An arginine on a surface loop stood out at this site: its long, positively charged side chain lay against several residues of the starting binder at once. The target was an isochorismatase family protein from Pseudomonadota, and the binder was a helical miniprotein of 64 residues.

Target sequence: MAPLLRPEDCCILLIDPVKRNLARTHIDDNDRQALMSRHALVERAAQTLHVPKFFAIYREIEDRREWIARPCEPAHPRIYVLGNSGSLWADSGIGVALAQIGRACLVLCGFWLDGNVTFAALNALADGFDVFVLLDACPSSDRFSESPAINRLLQAGVVPLTTTQMVREWAEAVPDEHERSTLLDLLK

Starting binder: SEMEKIFRKMSNEELEKLISKLDIILDDLEIEKLANPGDKELKNMIEFLDDVVDIMFKILEERQ

Predicted starting complex, target first:
């Protein structure tokens, strides 16, 4: 029996969620607009319910406009810069930081489904997380990589979700009616 | 500026809350701009609000 996601059990890892990657997708502008909206939804839902967010990026971001959705933790965002070599999990410190938060469920969002999203998912499973991937917020590096990456993740035991599904599951779990209404309003 | 003087009277918590609200507005404007890339009014609004947020971050950084 697979329980619904509860916000108090979750933390979110956003992987390289920058406009440079958005521009490199091979989707049209309507689909890019929808992808930006889904990243913004993740940020707003997590902020509403105080779900911890972690950011893994390849390069330091000096211009806040480079974010697809600006982090809602303006003073002290949890940002980890990826190395050019070695393992994301072993060399960036992010695996240790995620373990220290003490949350059982890790939700993945960002770039690329067939790259660092897959690597983070498999490492997190090995560390004992229940791992979820927001498939509508995780583009593949090319069209033909998507299906193999999804199948790889499913066989490993990663649970696929959409951003809307996550928000609805969180809303079902939240006892406060104002928080629930706020979450559901984000879907409109 | 007069705006900067107002921000300097605000607590860190008040500034962070305002930044978060402005970032929500900025994200919505940038999503709209993607559908309307030639709209100079959207571009100018985004640039202005980003400048306002930059002032608040400068103040927060000075207080550390």
């Amino acid at each position: 029996m697979a329980p619904l996601l509860r916000p108090e059990d979750c933390c979110i890892l956003l992987i390289d969620p920058v406009k440079r990657n958005l521009a490199r997708t091979h989707i049209d502008d309507n689909d890019r607009q929808a992808l930006m909206s889904r990243h913004a939804l993740v940020e707003r839902a997590a902020q509403t319910l105080h779900v911890p967010k972690f950011f893994a990026i390849y390069r330091e971001i000096e211009d806040r406009r480079e974010w697809i959705a600006r982090p809602c933790e303006p003073a002290h965002p949890r940002i980890y810069v990826l190395g050019n070599s070695g393992s994301l999990w072993a060399d960036s410190g992010i695996g240790v930081a995620l373990a220290q938060i003490g949350r059982a469920c890790l939700v993945l969002c960002g770039f690329w489904l067939d790259g660092n999203v897959t690597f983070a998912a498999l490492n997190a499973l090995a560390d004992g997380f229940d791992v979820f991937v927001l498939l509508d917020a995780c583009p593949s590096s090319d069209r033909f990589s998507e299906s193999p990456a999804i199948n790889r993740l499913l066989q490993a035991g990663v649970v696929p979700l959409t951003t809307t599904q996550m928000v609805r599951e969180w809303a079902e779990a939240v006892p406060d009616e104002h928080e629930r209404s706020t979450l559901l309003d984000l879907l409109k | 500026s007069e705006m900067e003087k107002i921000f300097r009277k605000m607590s860190n918590e008040e500034l962070e809350k305002l930044i978060s609200k402005l970032d929500i507005i900025l994200d919505d404007l940038e999503i709209e701009k993607l559908a309307n890339p030639g709209d100079k009014e959207l571009k100018n609004m985004i640039e202005f609000l980003d400048d306002v947020v930059d002032i608040m971050f400068k103040i927060l950084e000075e207080r550390q």

Structures and outcomes alike were computed rather than measured, with each substitution judged by how favorable the modelled interface looked.

The binder's second helix ran from the target loop bearing that arginine, Arg70, to a target helix carrying Gln33 and Met36. Its third helix faced the target's Arg64 and Arg65. Below, substituted residues always belong to the binder, and the residues they touched belong to the target.

The first variant changed leucine 34 to phenylalanine, where the leucine had rested on Arg32, Gln33 and Met36. It was predicted to bind more tightly than the start and became the current lead. The ring kept those partners and reached Asp29, probably because its broad face covered more of the target helix.

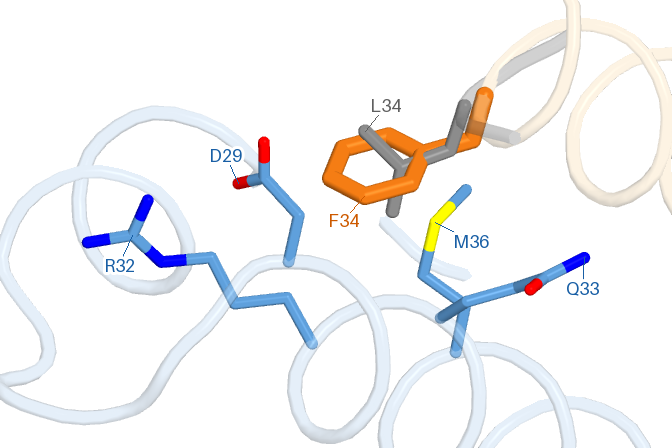
Leucine 34 to phenylalanine beside Asp29, Arg32, Gln33 and Met36, with the old side chain gray, the new one orange and target residues blue. Throughout, dashed lines are the polar contacts of just the one model drawn; the text follows the consensus of the predictions, so the two can differ.

Phenylalanine 34 to tyrosine, on that same patch, was paired with aspartate 50 to glutamate, where the aspartate formed salt bridges with Arg65 and Arg70. The variant ranked about level with the current lead and was not kept. Tyr34 touched the same residues, while Glu50 bridged to Arg64 and Arg70. Preserving a ring and a negative charge apparently preserved the fit.

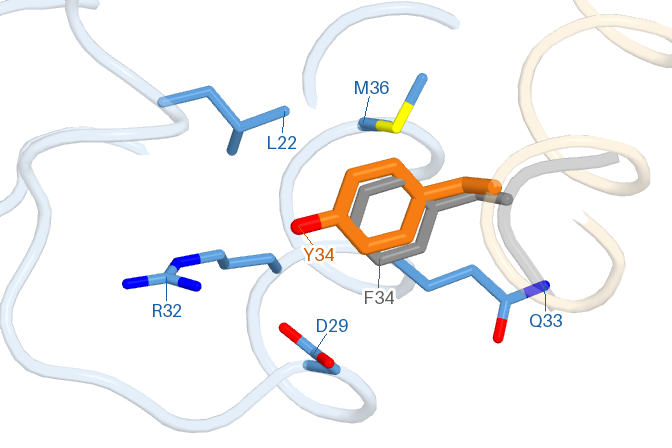
Phenylalanine 34 to tyrosine, with the target's Asp29, Arg32, Gln33 and Met36.

Isoleucine 19 to valine came with isoleucine 31 to threonine. Ile19 lay against Pro74, and Ile31 against Gln33, Met36 and Ser37. Computed binding went down sharply. Val19 still met Pro74, but the smaller, polar Thr31 retained only Gln33. Lost hydrophobic cover at position 31 was the likelier cause, though neither substitution was tested alone.

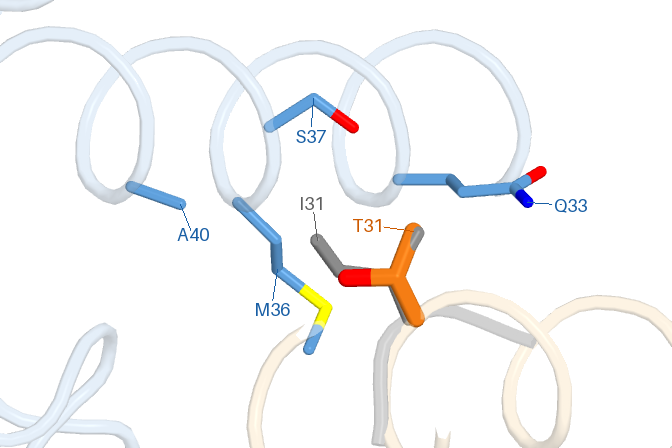
Isoleucine 31 to threonine, with the target's Gln33, Met36, Ser37 and Ala40.

Aspartate 27 to alanine was combined with phenylalanine 57 to glutamine. Asp27 touched Ala69 and held Arg70 through both a salt bridge and a hydrogen bond to its backbone; Phe57 sat on Arg64 and Pro74. This variant was expected to be a much weaker binder. Ala27 lost the loop and merely grazed Arg44, while Gln57 hydrogen-bonded to Arg64 but left Pro74. Either loss could have mattered.

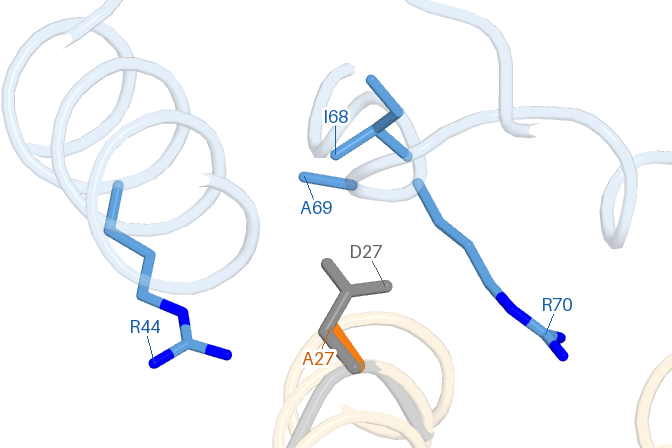
Aspartate 27 to alanine, with the target's Arg44, Ala69 and Arg70.

Isoleucine 24 to phenylalanine, at a position contacting Arg44, accompanied aspartate 27 to asparagine, at the contact with Ala69 and Arg70. The pair came out ahead in the prediction and became the current lead. Phe24 extended from Arg44 to Gln47 and Cys72. Asn27 gave up the salt bridge but kept the hydrogen bond to the Arg70 backbone. The ring's wider coverage may have supplied the gain, although the two effects could not be separated.

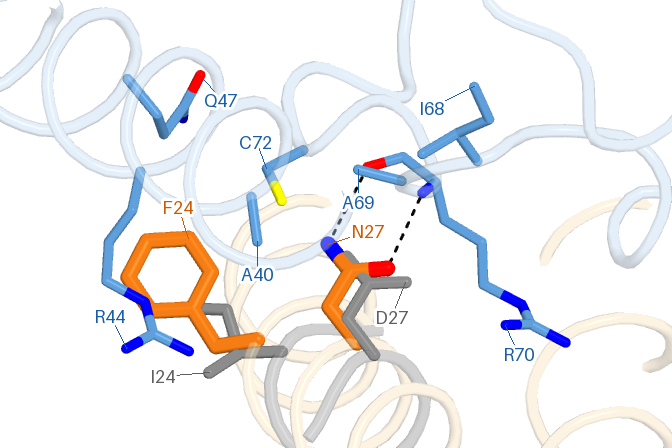
Isoleucine 24 to phenylalanine and aspartate 27 to asparagine, with the target's Arg44, Gln47, Ala69, Arg70 and Cys72.

Lysine 43 to glutamate reversed a charge on the third helix, where the lysine had no lasting contact with the target. Computed binding hardly moved, and the current lead stayed. The glutamate found no stable partner either.

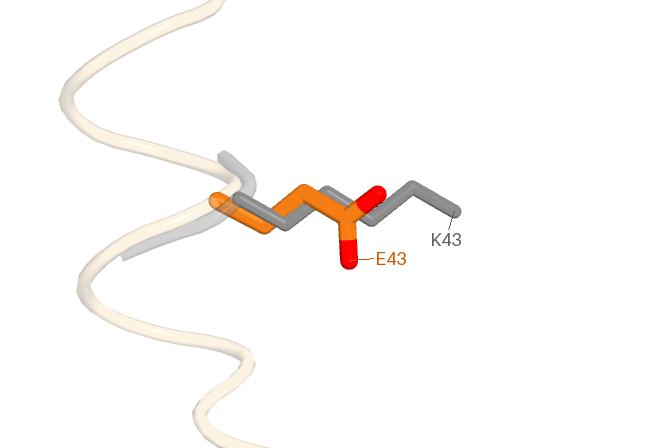
Lysine 43 to glutamate, with no target residue near enough to draw.

Lysine 43 to glutamate was then tried together with aspartate 23 to phenylalanine. Asp23 formed a salt bridge with Arg64 and touched Arg70 and Cys72. The variant ranked higher, and both substitutions were carried forward. Phe23 lay against the same residues, plausibly because an aromatic face suits the flat charged group and hydrocarbon stem of arginine. The binder's Glu43 and Glu30 now bridged to Arg65, although its Asp28 lost a salt bridge with Arg44. Since Glu43 alone had made little difference, the ring probably drove the gain, perhaps helped by the glutamate in its new setting.

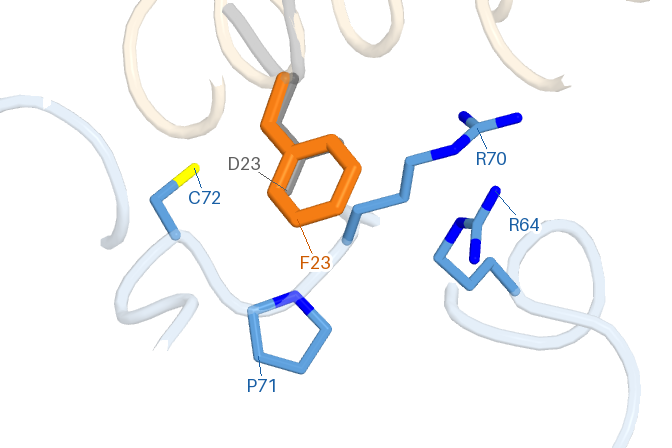
Aspartate 23 to phenylalanine, with the target's Arg64, Arg70, Pro71 and Cys72.

Isoleucine 31 to phenylalanine was joined by phenylalanine 57 to leucine. Ile31 covered Gln33, Met36 and Ser37, and Phe57 rested on Pro74. The result was predicted to bind more weakly. Phe31 lost Met36, and Leu57 only brushed the target. Both replacements were hydrophobic, which suggested that shape mattered at one or both positions.

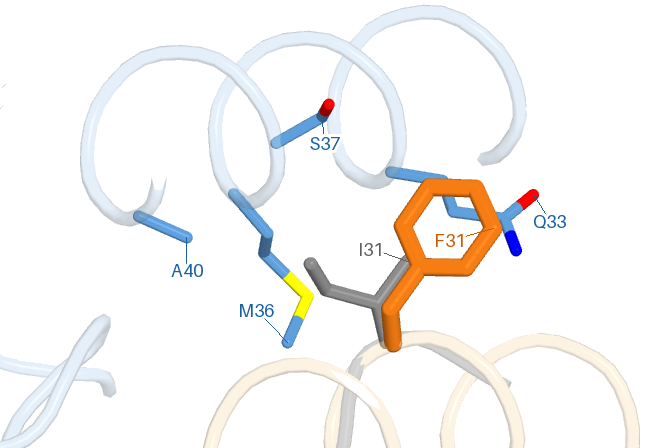
Isoleucine 31 to phenylalanine, with the target's Gln33, Met36, Ser37 and Ala40.

Glutamate 47 to methionine replaced a residue that only skimmed Arg65. The ranking was essentially unchanged, and the variant was set aside. The methionine made no persistent contact, so its hydrophobic surface presumably went unused.

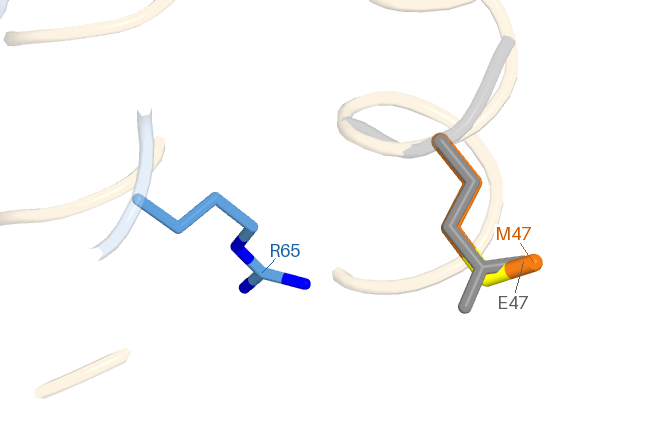
Glutamate 47 to methionine, with the target's Arg65.

Asparagine 27 to glutamine lengthened the side chain that touched Ala69 and hydrogen-bonded to the Arg70 backbone. Computed binding fell steeply. Gln27 instead touched Ala40 and hydrogen-bonded to the target's Glu43 and the backbone of Ile68. Farther along, the binder's Ile19 lost Pro74 and its Ser20 lost Cys72. One extra methylene seemed to misplace the amide and shift the helix against the loop.

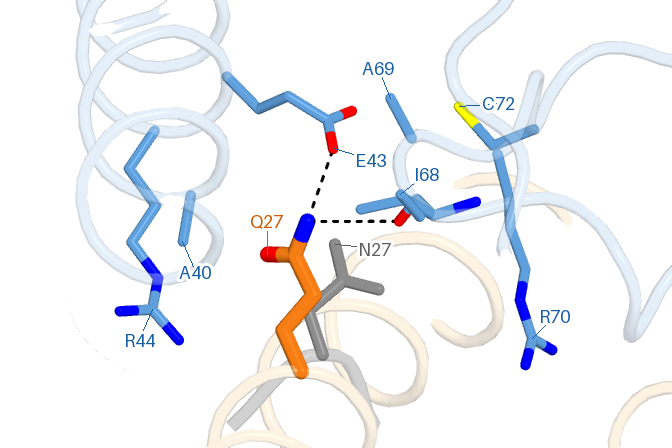
Asparagine 27 to glutamine, with the target's Ala40, Glu43, Ile68, Ala69 and Arg70.

Glutamine 64 to threonine altered the binder's C-terminal residue, which made glancing contact with His76. The prediction showed no real difference, and the current lead stood. The threonine had no consistent partner, as might be expected at a chain end.

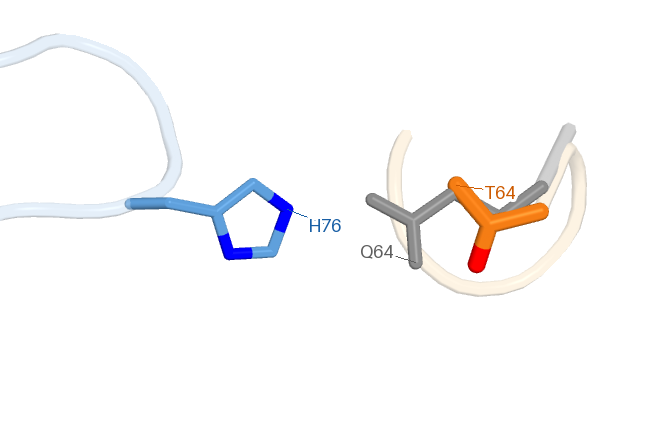
Glutamine 64 to threonine, with the target's His76.

Phenylalanine 34 to valine was paired with alanine 35 to serine. The ring spanned Asp29, Arg32, Gln33 and Met36, while the alanine scarcely reached Gln33. The variant came out behind in the prediction. Ser35 gained a hydrogen bond to Gln33, but Val34 no longer reached Arg32, and the lost coverage may have outweighed the new bond.

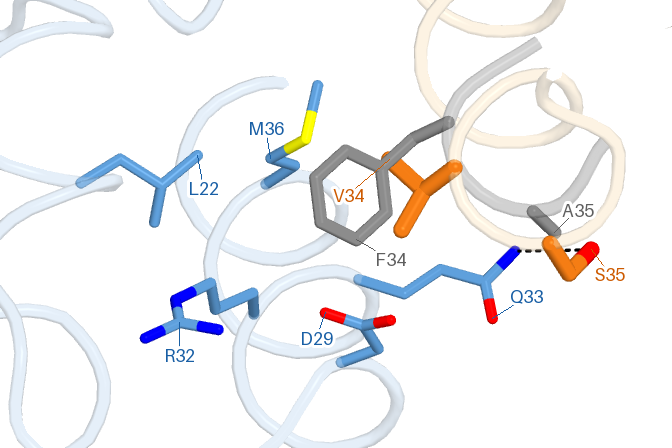
Phenylalanine 34 to valine and alanine 35 to serine, with the target's Asp29, Arg32, Gln33 and Met36.

Leucine 26 to glutamine came with glutamate 30 to methionine. Leu26 leaned on Arg70, and Glu30 formed salt bridges with Lys19, Arg65 and Arg70. This variant was predicted to bind far more weakly. Gln26 hydrogen-bonded to Arg70, and Met30 lay against Lys19 and Met36 with no charge to offer. Removing an acid from this positive cluster was a likely cause, though the leucine's loss could have contributed.

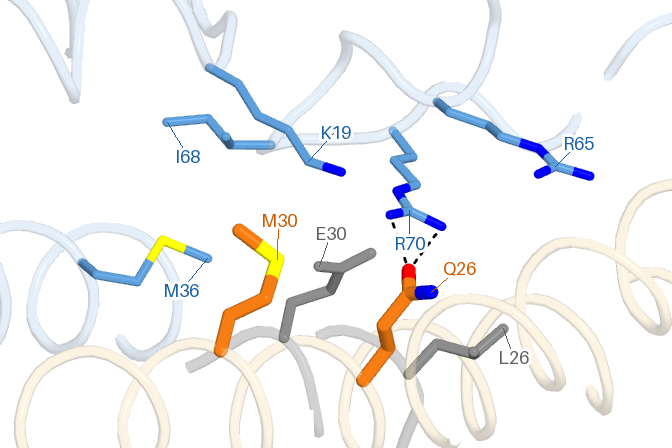
Leucine 26 to glutamine and glutamate 30 to methionine, with the target's Lys19, Met36, Arg65 and Arg70.

Serine 20 to glutamate was combined with isoleucine 46 to valine. The serine hydrogen-bonded to the Cys72 backbone, and the isoleucine touched Arg65. The variant ranked about the same and was not adopted. Glu20 hydrogen-bonded to Gln47 instead, while Val46 left Arg65 and just grazed Arg70. Either the old contacts were dispensable or the new ones offset their loss.

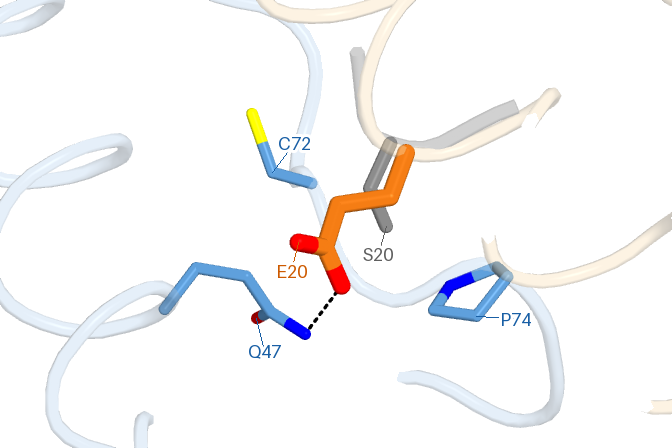
Serine 20 to glutamate, with the target's Gln47, Cys72 and Pro74.

Glutamate 16 to asparagine changed a residue lying against Pro74 and Ala75. Computed binding held roughly steady, leaving the current lead in place. Asn16 touched the same uncharged residues, so the negative charge had probably added little.

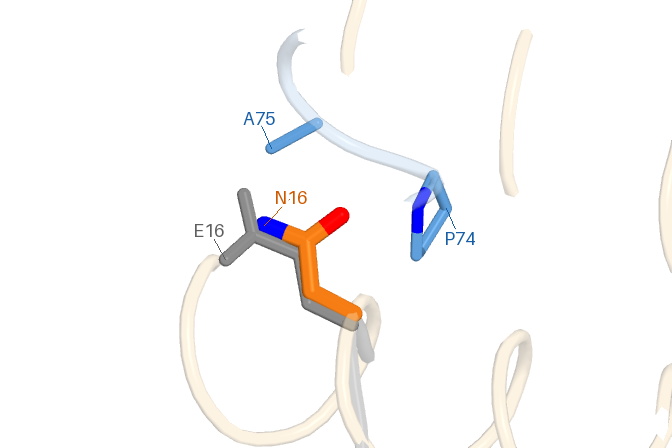
Glutamate 16 to asparagine, with the target's Pro74 and Ala75.

Phenylalanine 23 to tyrosine accompanied aspartate 50 to glutamate. Phe23 sat on Arg64, Arg70 and Cys72, and Asp50 now bridged to Arg64 and Arg70. The pair finished about even in the prediction and was not kept. Tyr23 also reached Pro71, and Glu50 retained the salt bridges. Again, ring and charge seemed to matter more than their exact form.

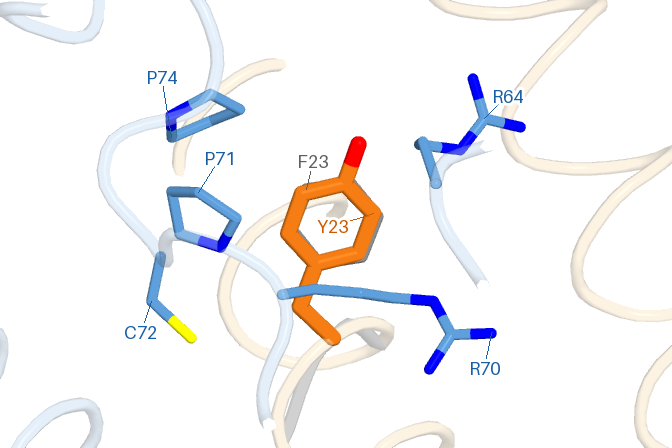
Phenylalanine 23 to tyrosine, with the target's Arg64, Arg70, Pro71 and Cys72.

Phenylalanine 34 to valine was also tested alone, replacing the ring that covered Asp29, Arg32, Gln33 and Met36. It was expected to be a weaker binder than the current lead. Val34 again fell short of Arg32. The valine was therefore enough to lower the ranking without Ser35, consistent with a preference for a large side chain here.

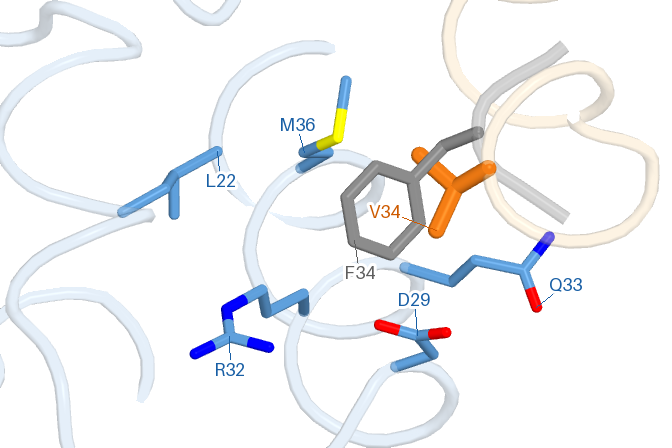
Phenylalanine 34 to valine on its own, with the target's Asp29, Arg32, Gln33 and Met36.

The best design overall carried aspartate 23 to phenylalanine, isoleucine 24 to phenylalanine, aspartate 27 to asparagine, leucine 34 to phenylalanine and lysine 43 to glutamate. It ranked far higher than the start, and its interface was predicted with confidence.

Final binder: SEMEKIFRKMSNEELEKLISKLFFILNDLEIEKFANPGDKELENMIEFLDDVVDIMFKILEERQ

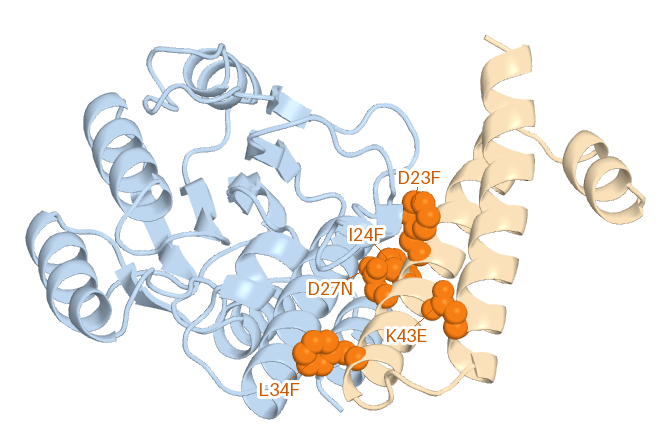
The final complex, with the target pale blue, the binder pale orange and side chains that differ from the start shown as orange spheres.

The predictions favored a binder that met this arginine-rich surface with both rings and acids. Aromatic side chains suited binder position 23, against Arg64 and Arg70; position 24, against Arg44, Gln47 and Cys72; and position 34, against the target helix from Asp29 to Met36. Position 27 called for a short polar side chain, such as asparagine, that could hydrogen-bond to the Arg70 backbone. Acids at positions 30 and 50 complemented the target's positive cluster. The binder's Leu26, Ile31 and Phe57 appeared worth keeping, though the evidence for them, as for Phe24 and Glu30, came from paired substitutions. Binder positions 16, 47 and 64 tolerated the changes tried.

The predictions argued against lengthening the side chain at position 27 or shrinking the one at 34. Less directly, they disfavored cutting position 27 back to alanine, removing the charge at 30, and replacing Ile31 with either a small polar residue or a bulky ring.